Biochemist: A phenylalanine sits in a loop of our target, UPF0125 protein V0R53_23020, facing an antibody Fv.

The target sequence is: MQVEVAYATAEQQWLLTVDVAPGTTLREAVRLSGVAEQVPGLDINACPLGIFGKVVRDADQQVVVAGDRIELYRPLLIDPKEVRKQRADKVARVFKKAKR

The starting Fv is: VH: QVQLQQSGAELARPGASVKLSCKASGYNFNYGVMQWLKQRPGQGLEWIGAIAILFDQTKFTQKFKDKATLTADKSSTTAYMQLSSLASEDSAVYYCARAELGDGNLDYWGQGTTLTVSS VL: QAVVTQESALTTSPGETVTLTCRSSTGAVTEDNGANWVQEKPDHLFTGLIGGTSIRNPGVPARFSGSLIGDKAALIITGAQTEDEAIYFCALWFNSYLVFGGGTKLTVL

Numbering runs sequentially along each chain. What surrounds that phenylalanine, F52?

Structural biologist: Heavy A50, Q57 and K59, and light S96. Nearby, heavy F55 lies against the target's strands. All structures here are generated by a model, and the effects on binding are computed from them, not measured.

Biochemist: What does light R56Y do, in CDR-L2?

Structural biologist: The arginine has no consistent target contact. With tyrosine, predicted binding is much stronger, and this variant becomes the parent sequence. The ring meets target V91, while heavy A52 gains contact with target F52 and light N95 forms a backbone hydrogen bond to target K54. An uncharged ring may suit this lysine- and arginine-rich end of the target.

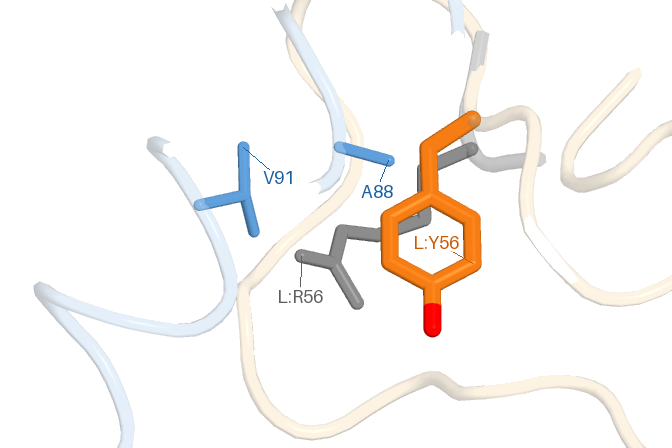
Light R56Y near target A88 and V91, with the old binder overlaid on the new pose, the old side chain gray, the new orange and the target blue. Throughout, dashed lines are the polar contacts of just the one model drawn; only those that persist from model to model count as bonds in the text.

Biochemist: And heavy D56Y, in CDR-H2?

Structural biologist: The aspartate grazes target Q13. Predicted binding is essentially unchanged, so aspartate stays. Tyrosine rests against Q13, apparently adding little.

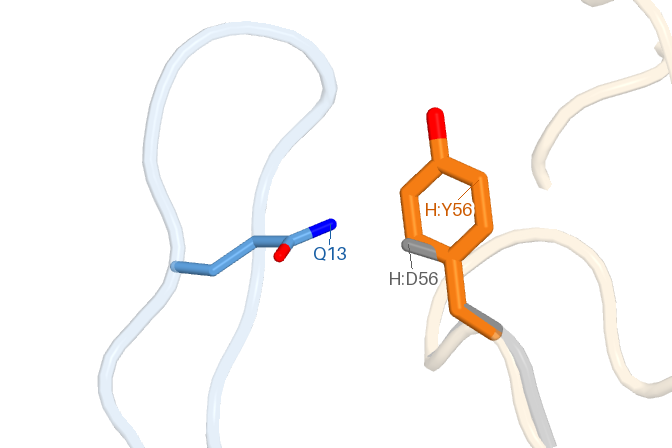
Heavy D56Y beside target Q13.

Biochemist: What about heavy Y31F, in CDR-H1?

Structural biologist: In this parent the tyrosine contacts target I78. The variant is far less likely to bind, by the model. Phenylalanine finds no stable partner, the Fv shifts, and light D32 replaces light N95 in bonding to target K54. The hydroxyl may help position the ring, though no hydrogen bond shows why.

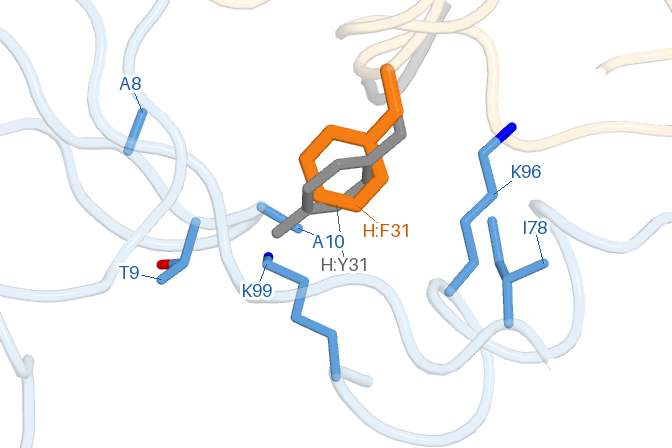
Heavy Y31F with target residues including A10 and I78.

Biochemist: How does light Y56F compare?

Structural biologist: That tyrosine lies against target V91. Predicted binding hardly changes, and tyrosine is retained. The pose moves, phenylalanine loses V91, and heavy E100 reaches target K99. Neither the hydroxyl nor the V91 contact seems essential.

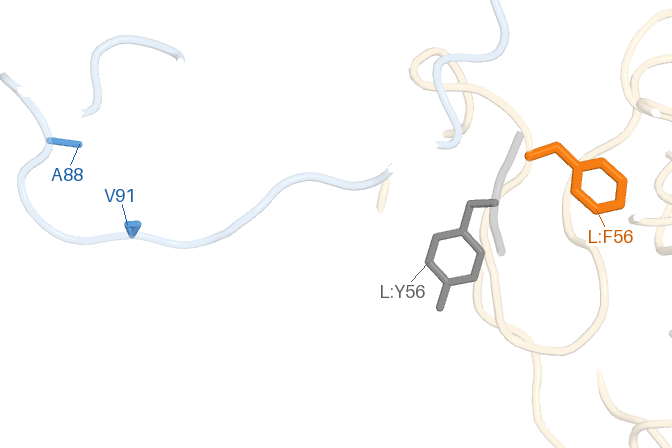
Light Y56F near target A88 and V91.

Biochemist: What happens with heavy N30L, in CDR-H1?

Structural biologist: The asparagine only brushes target A10. The model makes this variant more likely to bind, and it becomes the parent sequence. Leucine packs against A10, whose methyl group probably suits a nonpolar neighbor better than an amide.

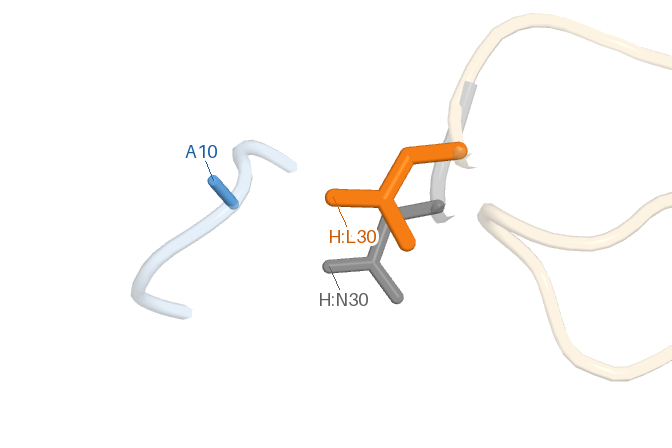
Heavy N30L beside target A10.

Biochemist: And heavy Y31F on this background?

Structural biologist: Here the tyrosine touches target L77. Predicted binding is weaker. Phenylalanine just skims target A10 in a shifted pose, and a new backbone hydrogen bond between heavy F55 and target R69 evidently does not compensate. Both backgrounds favor tyrosine.

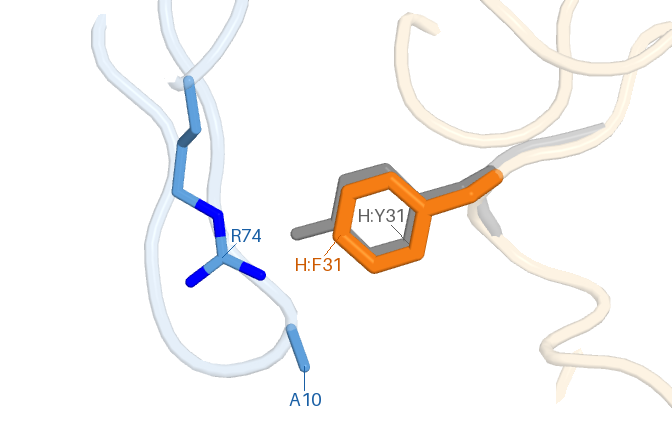
Heavy Y31F near target A10 and R74, with the old binder overlaid on the new pose.

Biochemist: What of light S96N, in CDR-L3?

Structural biologist: The serine sits against target F52. With asparagine, the Fv is less likely to bind, by the model. The amide makes only glancing contact with target I51 and F52. As the pose moves, heavy Q57 loses target R69 and light N95 loses its bond to target K54. The space may favor a smaller residue.

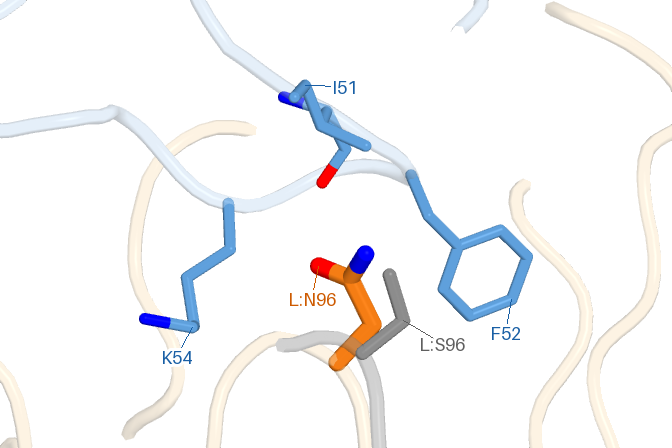
Light S96N with target I51, F52 and K54.

Biochemist: What does heavy K59T do, in CDR-H2?

Structural biologist: The lysine also lies against target F52. Predicted binding is much weaker. Threonine still touches the ring, but the Fv shifts and heavy A50 loses it. Heavy Q57 gains a hydrogen bond to target R69, and the bond to target K54 passes from light N95 to light D32. Lysine's long chain may cover an aromatic ring better than a short, branched one.

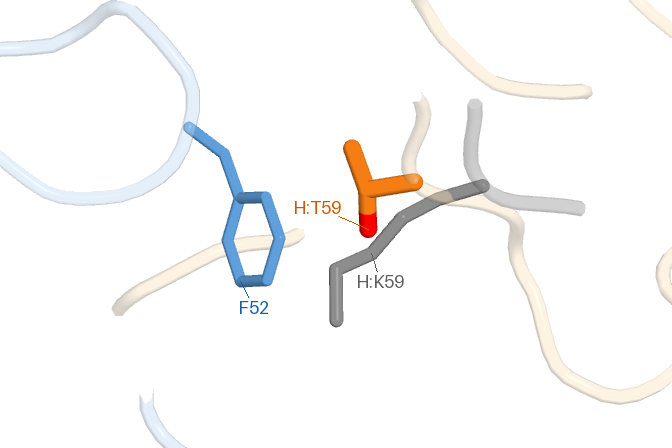
Heavy K59T beside target F52.

Biochemist: What about the reversion, light Y56R?

Structural biologist: In the current parent, the tyrosine has only a marginal contact with target R87. The reversion weakens predicted binding. Arginine has no lasting partner and the pose changes. Since either ring serves, avoiding positive charge may matter more than any particular contact.

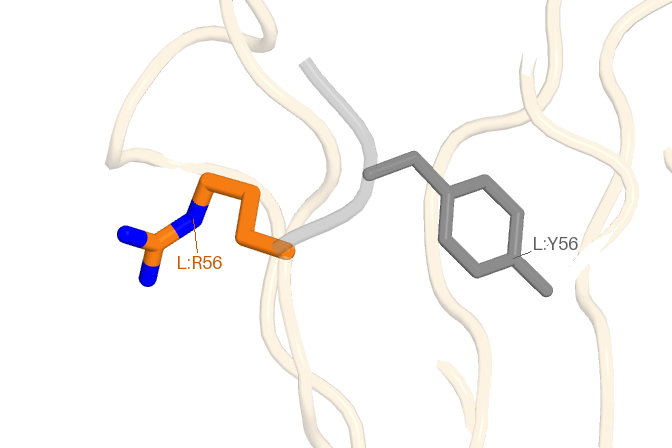
Light Y56R, with the old binder overlaid on the new pose and no target residue close enough to draw.

Biochemist: And heavy F55L, in CDR-H2?

Structural biologist: The phenylalanine spans target A6, Y7, A8, E71 and Y73. By the model, the variant is much less likely to bind. Leucine reaches only target A8 and Q13, the Fv moves, and light D32 again displaces light N95 at target K54. A broad, flat ring seems necessary to bridge these strands.

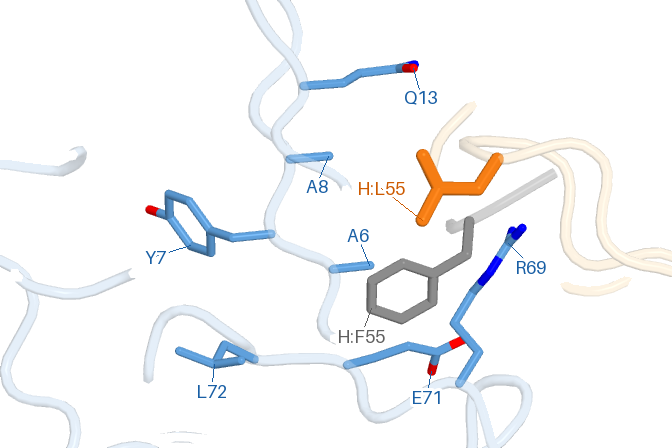
Heavy F55L with target residues including A6, Y7, A8, Q13 and E71.

Biochemist: How does heavy G102D fare, in CDR-H3?

Structural biologist: The glycine's backbone hydrogen-bonds to the backbone of target G53 and V55. Predicted binding becomes far weaker. Aspartate keeps those bonds and touches target Y73, but the pose shifts and light E31 loses its salt bridge to target R57. So close an approach may leave little room for a charged side chain.

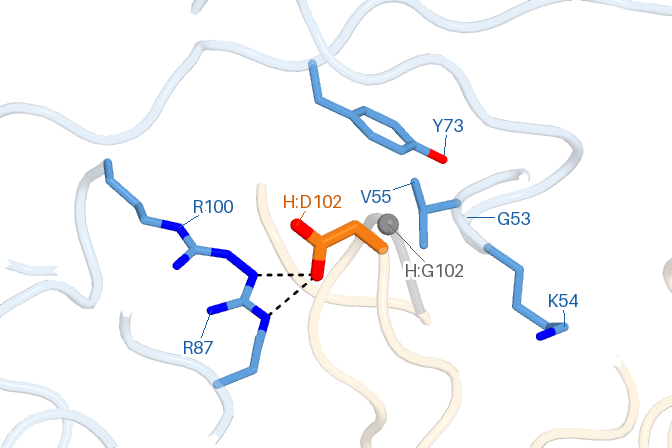
Heavy G102D with target residues including G53, V55 and Y73.

Biochemist: And heavy G104A, in the same loop?

Structural biologist: This glycine lightly touches target K54. Alanine makes the Fv less likely to bind, by the model. It packs against K54, but the Fv moves and heavy Y31 leaves target L77. The loop may need glycine's flexibility.

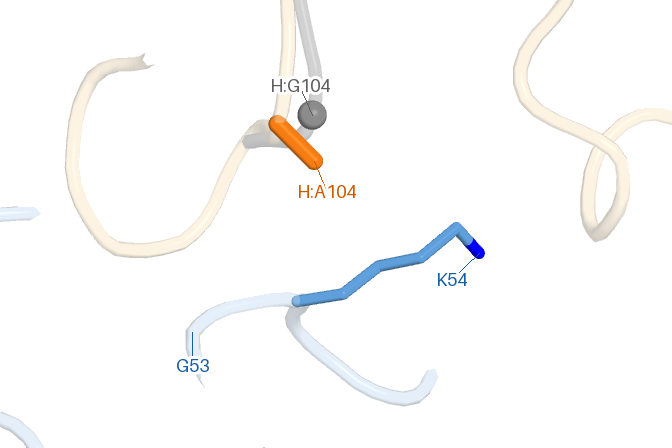
Heavy G104A near target G53 and K54, with the old binder overlaid on the new pose.

Biochemist: What about its neighbor, heavy N105R?

Structural biologist: The asparagine has no regular target partner. Predicted binding is nonetheless much weaker. Arginine finds none either; in the altered pose, light Y56 meets target K90 and light N95 loses its bond to target K54. Direct contacts do not explain so large a drop.

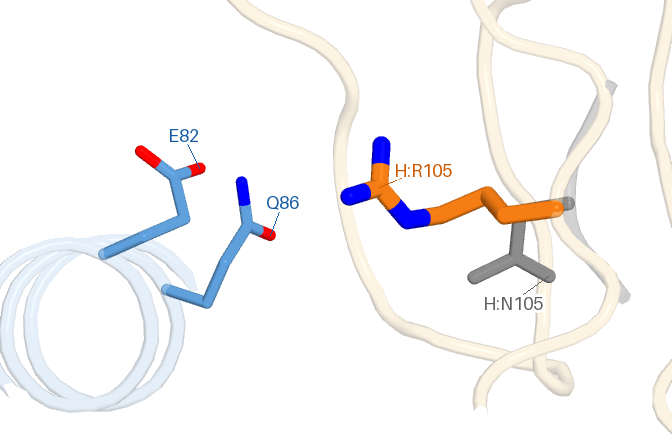
Heavy N105R near target E82 and Q86, with the old binder overlaid on the new pose.

Biochemist: What does heavy L54F do, in CDR-H2?

Structural biologist: The leucine contacts target A8 and T9, with a backbone hydrogen bond to target Q13. The model finds the variant far less likely to bind. Phenylalanine keeps all of these, yet the pose shifts and heavy L30 loses target A10. The larger ring may crowd this corner.

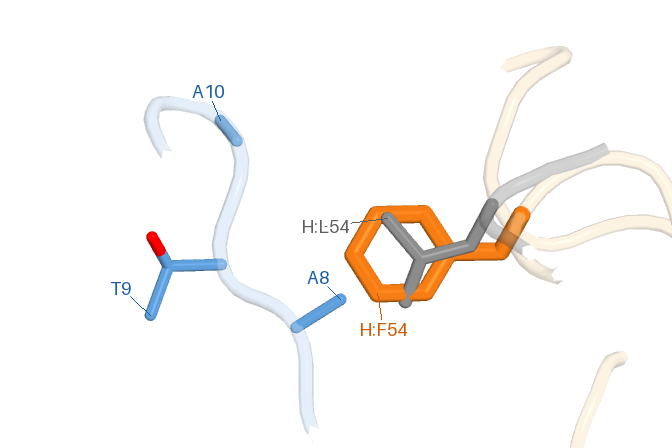
Heavy L54F beside target A8, T9 and A10.

Biochemist: And heavy A52N, also in CDR-H2?

Structural biologist: The alanine touches target F52. Predicted binding is stronger, and the substitution is carried forward. In an adjusted pose, asparagine keeps that contact and hydrogen-bonds to target E71, probably helping by giving the carboxylate a polar partner.

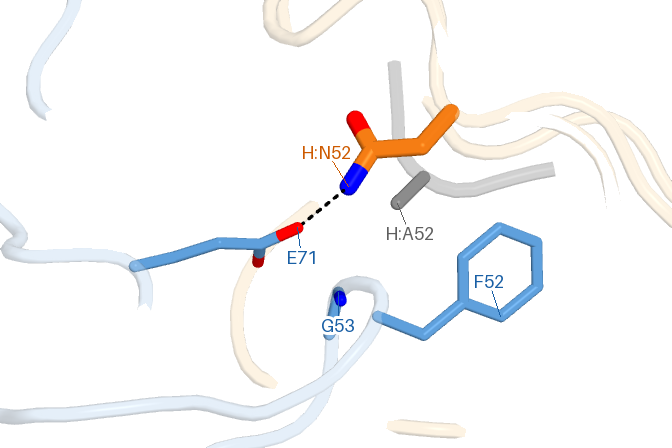
Heavy A52N with target F52, G53 and E71.

Biochemist: Which design is best overall?

Structural biologist: The one with heavy N30L + heavy A52N + light R56Y. Its predicted binding is much stronger than the starting Fv's, and its interface is modelled with confidence.

Its sequence is: VH: QVQLQQSGAELARPGASVKLSCKASGYNFLYGVMQWLKQRPGQGLEWIGAINILFDQTKFTQKFKDKATLTADKSSTTAYMQLSSLASEDSAVYYCARAELGDGNLDYWGQGTTLTVSS VL: QAVVTQESALTTSPGETVTLTCRSSTGAVTEDNGANWVQEKPDHLFTGLIGGTSIYNPGVPARFSGSLIGDKAALIITGAQTEDEAIYFCALWFNSYLVFGGGTKLTVL

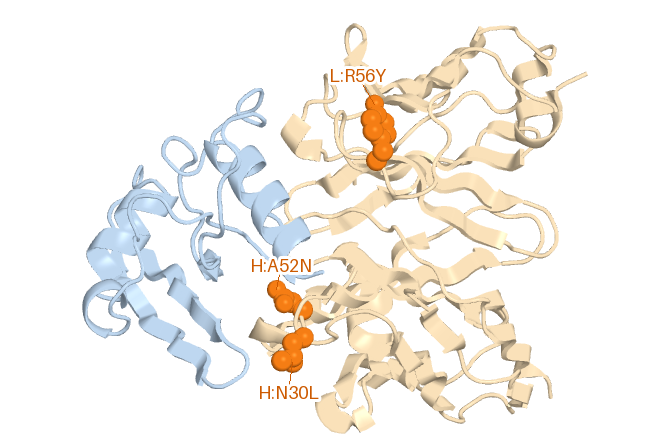
The final complex, with the target pale blue, the binder pale orange and side chains that differ from the start as orange spheres.

Biochemist: So what does this target want from a binder?

Structural biologist: The predictions favor surrounding target F52, with lysine at heavy 59, a small serine at light 96 and an asparagine at heavy 52 that also bonds to target E71. They favor phenylalanine at heavy 55 across the strands, and leucines at heavy 30 and 54 against target A10 and A8. Glycine suits heavy 102, which pairs with the target's backbone, and heavy 104. Light E31 and D32 form salt bridges with target R57, though neither is varied.

Tyrosine at heavy 31 and an aromatic residue at light 56 are preferred, although neither has a firm contact in the final model. The predictions argue against arginine at light 56 or heavy 105, shorter side chains at heavy 55 or 59, and added bulk at heavy 54, 102 and 104 or light 96, where a residue can still touch the target while unsettling contacts elsewhere.